# Mutational analysis of a minibinder against a cupin barrel protein

The target was the Cupin 2 conserved barrel domain-containing protein from Rhodobacterales.

Target sequence: MDIFKGRKAMKHVRICADANGGSYIAEGSWPLKKGNFTPPSPSGYSVTDTLCATGVLMMHHPAGYRDEWHCAPAPVLGTVLTGAVRIQTSDGDSRVLSPGDQFAAADLTGKGHKMEGVDGTAYDLMLVVLAARPDTPFGGGVK

Starting minibinder: MDDEFFELSDEKKERMIKEWIFFYLIGQGKDSSDEVVEALAEKVLARLPDNGPFAWIRKFLEKQ

Backbone model:
């Protein structure tokens, strides 16, 4: 029996490139494992594998801000801090993300995606730019 | 996105390319200062082909 009780995964919105230059939205998942990093933190928590990041930034998008189609220049993990944002992919799909929701921009090739505030409202994001290497999670783009 | 990109104002095109280069450099762990971004954006804008800017831009930047 290989079931690890208490094991979970964290989910996010994943923006992916297809093989034909388009983009689509998938459900991404971060497997969790039992955490035992370093004292003084007691055991009992769960963690993802470590991600190698090369930058972290906060972005404020004013009301009426409208993105243009672009692919991701690097793998990016985003978290919505305030407001609500709509992500659109070239296949016509979309998702609305609210504060606390996460997305992974993994559409490194193709037409890519665009974002806008829901109802034209402002939104703030925290972006973690991941290292653009073959071993970076979702660094290959297509699933 | 080629058609939509080329219909943008020159100012919007430049801003999109600069922002894209900025995040690209961060992902590479490279210098992403305004000076570097501006210099690369100038080279990209001077050479941009009509067959899909971001795919070309990535290949161009990989050679720099």
């Amino acid at each position: 029996m290989d079931i690890f009780k208490g094991r979970k995964a964290m989910k996010h919105v994943r923006i992916c490139a297809d093989a034909n230059g388009g983009s689509y939205i998938a459900e991404g998942s971060w497997p969790l494992k039992k955490g035992n990093f370093t004292p003084p933190s007691p055991s009992g928590y769960s963690v993802t594998d470590t991600l190698c990041a090369t930058g972290v930034l906060m972005m404020h998008h004013p009301a009426g801000y409208r993105d243009e189609w672009h692919c991701a220049p690097a793998p990016v993990l985003g978290t919505v801090l305030t407001g609500a944002v709509r992500i659109q992919t070239s296949d016509g799909d979309s998702r609305v993300l609210s504060p606390g929701d996460q997305f992974a921009a993994a559409d490194l090739t193709g037409k890519g995606h665009k974002m806008e505030g829901v109802d034209g409202t402002a939104y703030d994001l925290m972006l973690v730019v991941l290292a653009a290497r073959p071993d970076t999670p979702f660094g290959g783009g297509v699933k | 996105m080629d058609d939509e990109f080329f219909e943008l104002s020159d100012e919007k095109k430049e801003r999109m390319i600069k922002e894209w280069i900025f995040f690209y450099l961060i992902g590479q762990g490279k210098d992403s200062s305004d000076e570097v971004v501006e210099a690369l954006a100038e080279k990209v804008l001077a050479r941009l082909p009509d067959n899909g800017p971001f795919a070309w831009i990535r290949k161009f930047l990989e050679k720099q």

All structures and binding changes described here were computed, and none was measured experimentally.

Step 1. Glutamate in place of Lys12, together with lysine in place of Arg58, ranked far worse than the starting design and gave no reliable complex. Binder Lys12 had rested against target Glu68, while Arg58 had hydrogen-bonded to the target backbone at Ala72, Pro73 and Leu108. Glutamate may repel Glu68, and lysine lacks arginine's broad array of donors, but the two effects were not separated.

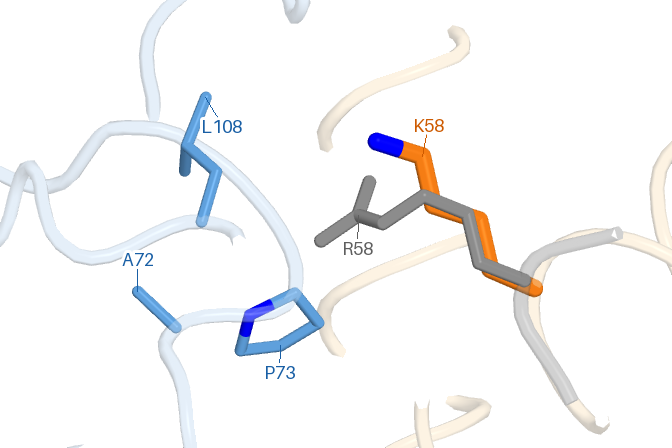
Lysine in place of Arg58 near target Ala72, Pro73 and Leu108, with the old side chain gray, the new one orange and target residues blue. Dashes in these pictures mark polar contacts in a single prediction; the text follows the consensus of the predictions, so the two can differ.

Step 2. Methionine in place of Phe54 was predicted to weaken binding greatly. From the binder's third helix, the phenyl ring had lain against target His70 and Cys71; the mutant could not be placed with confidence. A flexible chain probably substitutes poorly for a flat, rigid ring against this loop.

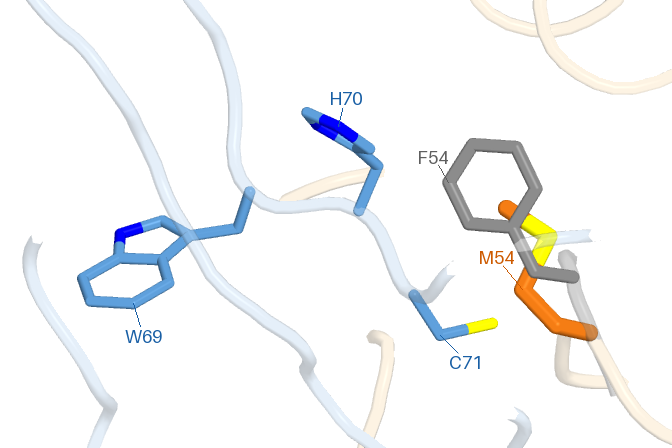
Methionine in place of Phe54, beside target Trp69, His70 and Cys71.

Step 3. With serine in place of Ile26, predicted affinity was much lower and the binding mode became uncertain. This first-helix isoleucine had packed against target Thr54 and Val129 and formed a backbone hydrogen bond to Thr54. Serine has the same backbone, so the loss of nonpolar bulk was the likelier cause.

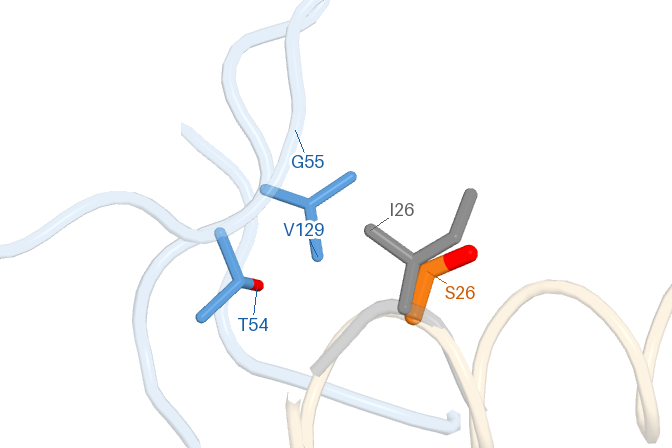
Serine in place of Ile26, overlaid on the earlier pose near target Thr54, Gly55 and Val129.

Step 4. Leucine in place of Ile26 and methionine in place of Gly29 together ranked far worse, with no dependable pose. Leucine branches farther from the backbone than isoleucine and may fit target Thr54 and Val129 less well. Alternatively, the binder loop at Gly29, which only grazed Thr54, may need glycine's flexibility.

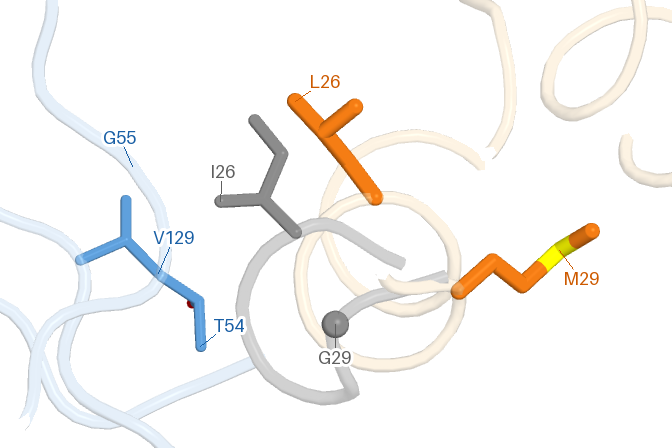
Leucine in place of Ile26 and methionine in place of Gly29, overlaid on the earlier pose near target Thr54, Gly55 and Val129.

Step 5. Leucine in place of Tyr24 sharply lowered predicted affinity and left the pose unresolved. The tyrosine, in the first helix, had only brushed target Pro73, so its contacts did not explain so large a loss. It may support the binder's own fold.

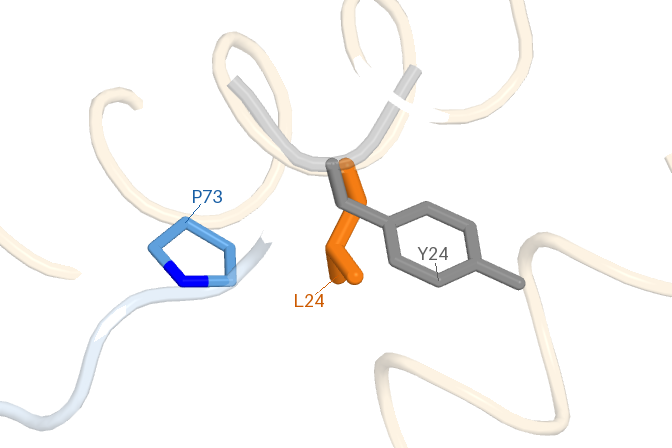
Leucine in place of Tyr24, near target Pro73.

Step 6. A variant with tyrosine in place of both Met16 and Arg58 ranked far worse and was not convincingly docked. Binder Met16 had packed against target Glu68, where a rigid ring might fit poorly. Tyrosine was also unlikely to reproduce the bonds from Arg58 to the target backbone. Either mutation could have been responsible.

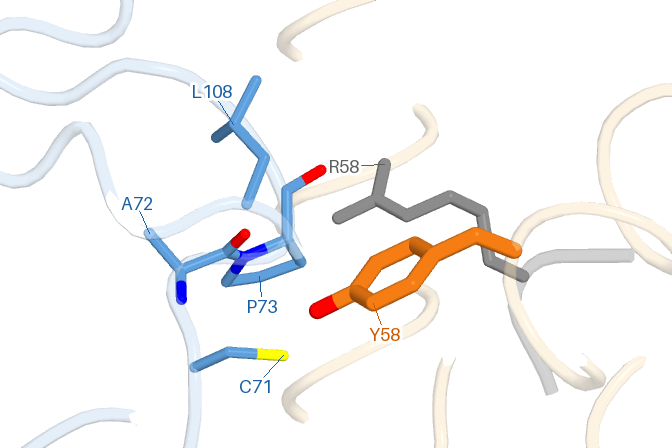
Tyrosine in place of Arg58, near target Cys71, Ala72, Pro73 and Leu108.

Step 7. Methionine in place of Lys12 was predicted to strengthen binding greatly, and this variant replaced the starting sequence as the working design. Whereas lysine had packed only against target Glu68, methionine lay along Arg66, Asp67 and Glu68. Nearby in the first helix, binder Arg15 gained packing against target Tyr65 and a hydrogen bond to the Arg66 backbone, and Met16 reached target His70. Binder Glu4 lost its hydrogen bond to target Trp69. Despite the loop's charged residues, a long, neutral side chain apparently let the helix settle against it more closely.

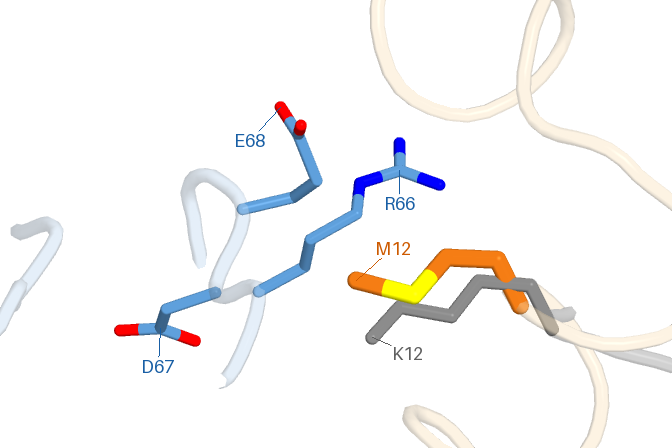
Methionine in place of Lys12, against target Arg66, Asp67 and Glu68.

Step 8. Valine in place of Ile26 ranked worse than the Met12 working design. It kept the backbone hydrogen bond to target Thr54 and the packing on Thr54 and Val129, but binder Met16 lost contact with target His70. Being one carbon shorter, valine may fill the site less completely and shift the helix.

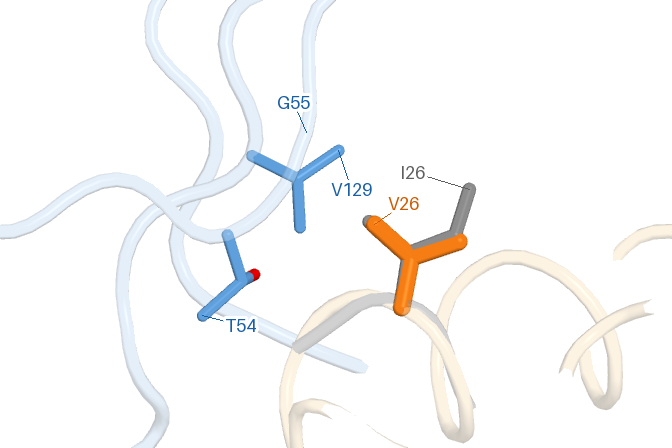
Valine in place of Ile26, near target Thr54, Gly55 and Val129.

Step 9. Predicted affinity was far lower with leucine in place of Glu19 and arginine in place of Tyr24, and no credible pose emerged. Leucine could not keep the hydrogen bond from binder Glu19 to target Tyr65. However, replacing Tyr24 alone had been costly in step 5, so the loss could not be assigned to that bond.

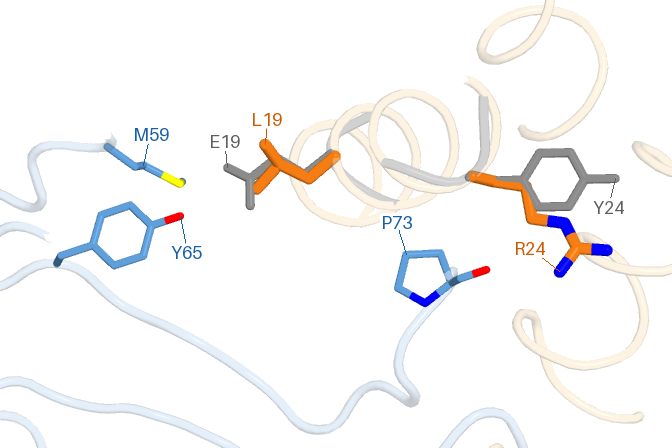
Leucine in place of Glu19 and arginine in place of Tyr24, overlaid on the earlier pose near target Met59, Tyr65 and Pro73.

Step 10. Glutamine in place of Arg15, combined with arginine in place of Tyr24, ranked far worse and could not be positioned reliably. The shorter glutamine may fail to span target Tyr65 and the Arg66 backbone as Arg15 had. Removal of the binder's Tyr24 ring again offered another explanation.

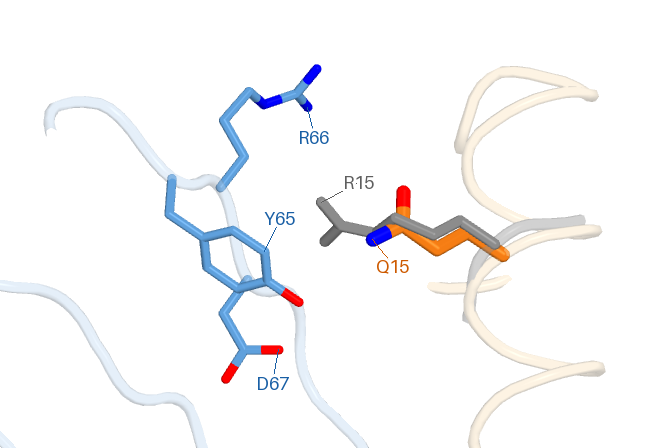
Glutamine in place of Arg15, overlaid on the earlier pose near target Tyr65, Arg66 and Asp67.

Step 11. Alanine in place of Met12 and glutamine in place of Met16 were together predicted to weaken binding severely. The methionines had covered target Arg66 to Glu68 and His70, and without them the complex was poorly defined. Shortening one and making the other polar presumably removed much of this packing.

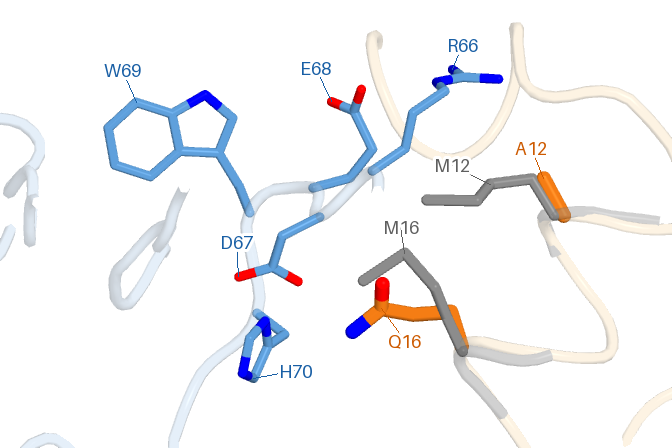
Alanine in place of Met12 and glutamine in place of Met16, overlaid on the earlier pose along target Arg66 to His70.

Step 12. The combination of methionine in place of Phe23 and phenylalanine in place of Arg58 ranked far worse, with no trustworthy pose. Binder Phe23 had occupied a hydrophobic patch formed by target Leu57, Met59, Pro73, Leu127 and Val129. Methionine may fill it less well, but the simultaneous loss of the Arg58 hydrogen bonds obscured its effect.

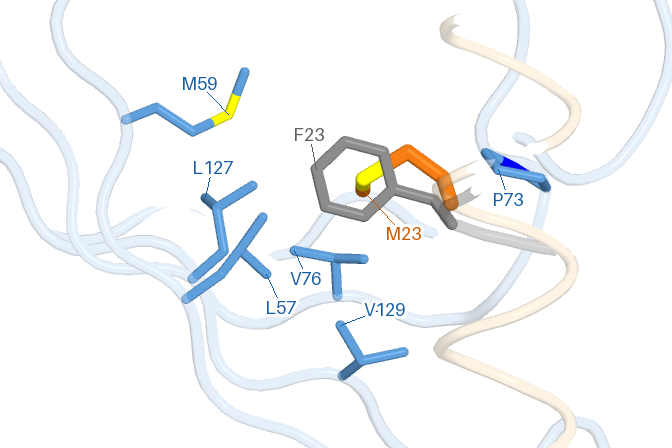
Methionine in place of Phe23, among target Leu57, Met59, Pro73, Val76, Leu127 and Val129.

Step 13. Arginine in place of Glu19 and phenylalanine in place of Ile26 gave much lower predicted affinity. Arg19 packed on target Met59 and hydrogen-bonded to His61 and Tyr65. Phe26 kept the backbone bond to target Thr54 and contact with Val129, but otherwise packed on Gly55 instead of Thr54. Binder Trp20 gained target His70, while Met12 lost Arg66 and Asp67, and Arg15 lost its bond to Arg66. One or both larger side chains may have displaced the helix, undoing contacts gained in step 7.

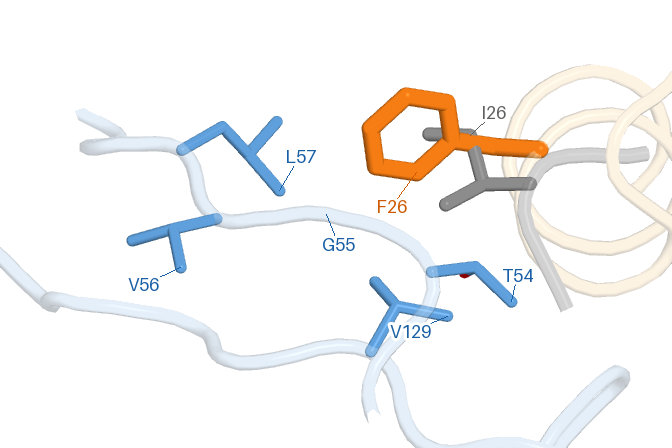
Phenylalanine in place of Ile26, near target Thr54 to Leu57 and Val129.

Step 14. On its own, phenylalanine in place of Arg58 ranked far worse and left the docking uncertain. A phenyl ring cannot donate hydrogen bonds to the target backbone at Ala72, Pro73 and Leu108, which suggested that these bonds anchor the third helix. This mutation could by itself account for the result of step 12.

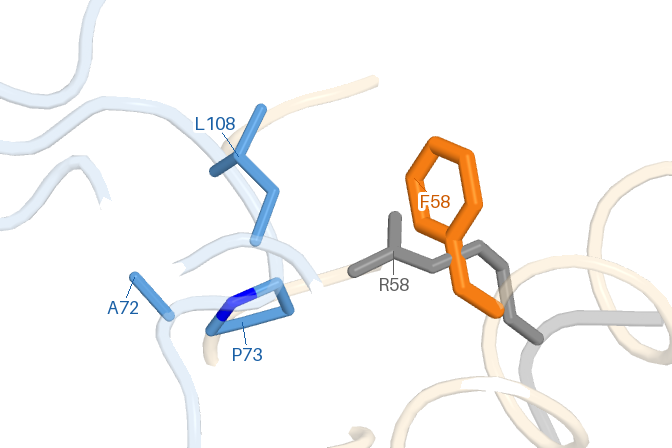
Phenylalanine in place of Arg58, near target Ala72, Pro73 and Leu108.

Step 15. Asparagine in place of Glu4, with lysine in place of Ala39, left predicted affinity about the same, and neither was kept. In the binder's N-terminal loop, a salt bridge to target Lys111 gave way to packing and a hydrogen bond with Glu68, a possibly even exchange. Binder Trp20 gained contact with target His70. Position 39, in the second helix, made no lasting target contact as either residue.

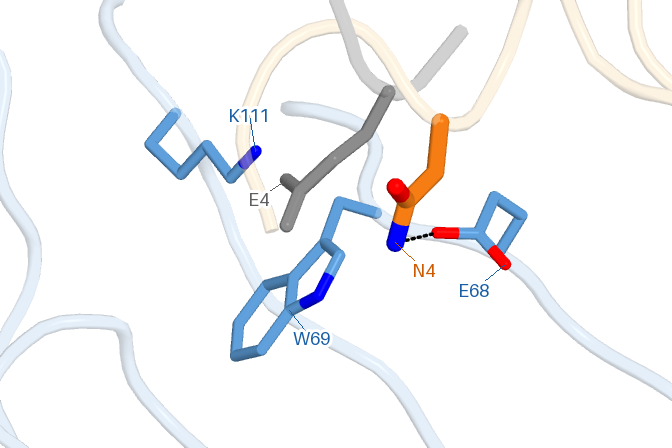
Asparagine in place of Glu4, near target Glu68, Trp69 and Lys111.

Step 16. Asparagine in place of Glu4, without the second mutation, ranked about level with the working design and was not adopted. The salt bridge to target Lys111 was lost, and Asn4 only skimmed Glu68. The bridge therefore seemed to contribute little, as is common for exposed ion pairs.

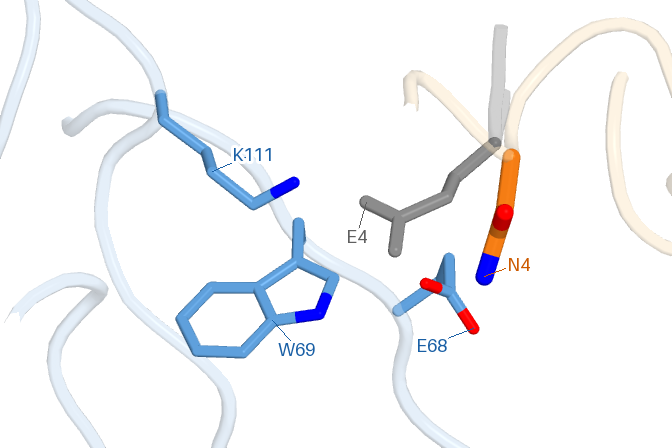
Asparagine in place of Glu4 as a single mutation, near target Glu68, Trp69 and Lys111.

Step 17. Glycine in place of Glu4 was predicted to weaken binding. Like asparagine, it lost target Lys111 and made only marginal contact with Glu68, so the contacts did not explain the difference. Glycine may have made the binder's loop too flexible.

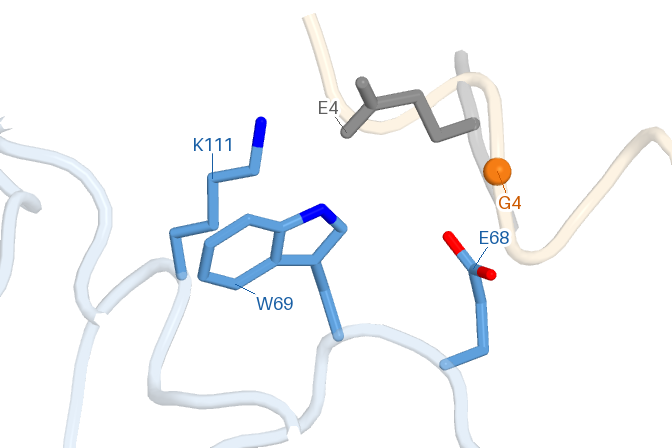
Glycine in place of Glu4, near target Glu68, Trp69 and Lys111.

Step 18. Glutamine in place of Gly52 and leucine in place of Ile57 ranked better, and both joined Met12 in the working design. Neither binder position, in a loop and the third helix respectively, touched the target consistently before or after. Elsewhere, binder Glu4 gained packing on target Trp69, and Trp20 on His70. The pair may have acted indirectly, steadying the segment that carries Phe54 and Arg58, though neither mutation was tested alone.

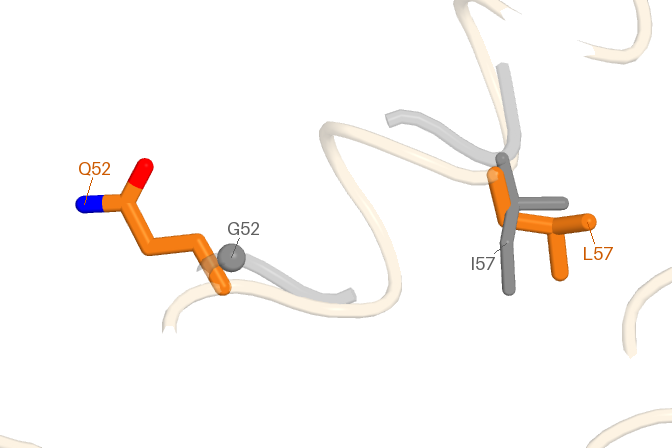
Glutamine in place of Gly52 and leucine in place of Ile57, with no target residue close enough to be drawn.

Step 19. With tyrosine in place of Arg15, predicted affinity was lower than that of the new working design. Tyr15 packed on and hydrogen-bonded to target Tyr65, but the bond to the Arg66 backbone disappeared. Binder Glu19 lost its bond to Tyr65, Met12 lost contact with Arg66, and Glu4 switched from packing on target Trp69 to hydrogen bonding with it. The ring apparently disrupted more than it added.

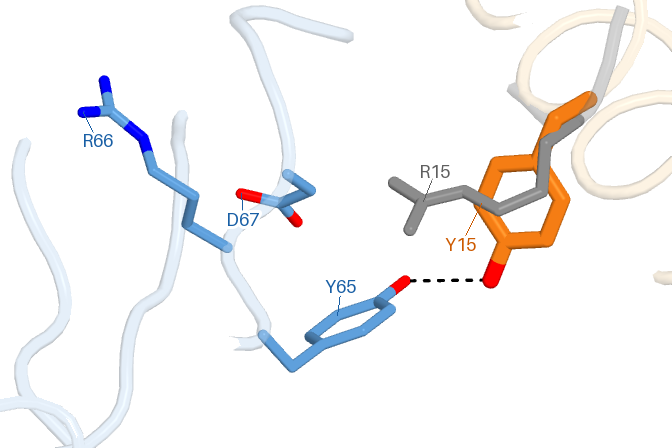
Tyrosine in place of Arg15, near target Tyr65, Arg66 and Asp67.

The best design overall was that of step 18, carrying Met12, Gln52 and Leu57. It ranked far better than the starting design, and its interface was predicted with confidence.

Final minibinder: MDDEFFELSDEMKERMIKEWIFFYLIGQGKDSSDEVVEALAEKVLARLPDNQPFAWLRKFLEKQ

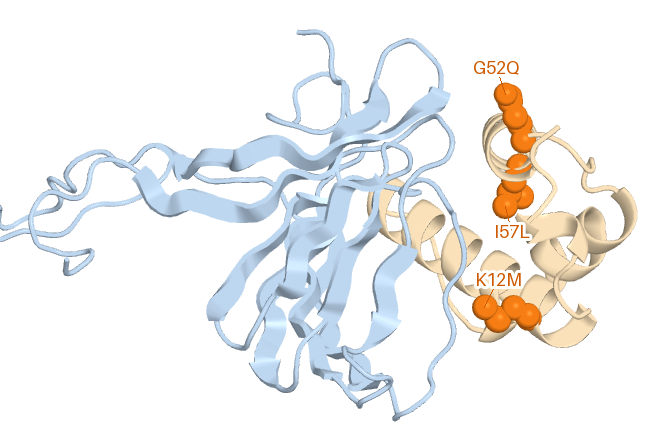
The final complex, with the target pale blue, the binder pale orange and side chains that differ from the start as orange spheres.

Against this target, the predictions favored a first helix with hydrophobic side chains facing the strands. Binder Phe23 covered target Leu57, Pro73, Leu127 and Val129, with Phe22 also on target Leu57, although neither ring was tested alone. Isoleucine suited position 26, against target Thr54 and Val129, better than the smaller valine or serine; leucine and phenylalanine appeared only in poorly ranked pairs. Backbone hydrogen bonds from binder Ile26 and Gly27 to target Thr54 and Ala132 secured this end.

Along the target loop from Tyr65 to Pro73, the predictions favored long, neutral methionine at binder position 12 and arginine at 15, bonded to the Arg66 backbone. Binder Leu8, Met16 and Trp20 supplied further packing, and Glu19 hydrogen-bonded to target Tyr65. From the third helix, the preferred residues were an aromatic Phe54 against target His70 and Arg58 as a donor to the backbone of Ala72, Pro73 and Leu108.

The predictions argued against replacing Phe54 or Arg58, placing glycine at position 4, or gaining local contacts at the expense of those around target Arg66, while the salt bridge to Lys111 appeared dispensable. They also favored attention to binder residues with little or no target contact: keeping Tyr24, and combining Gln52 with Leu57.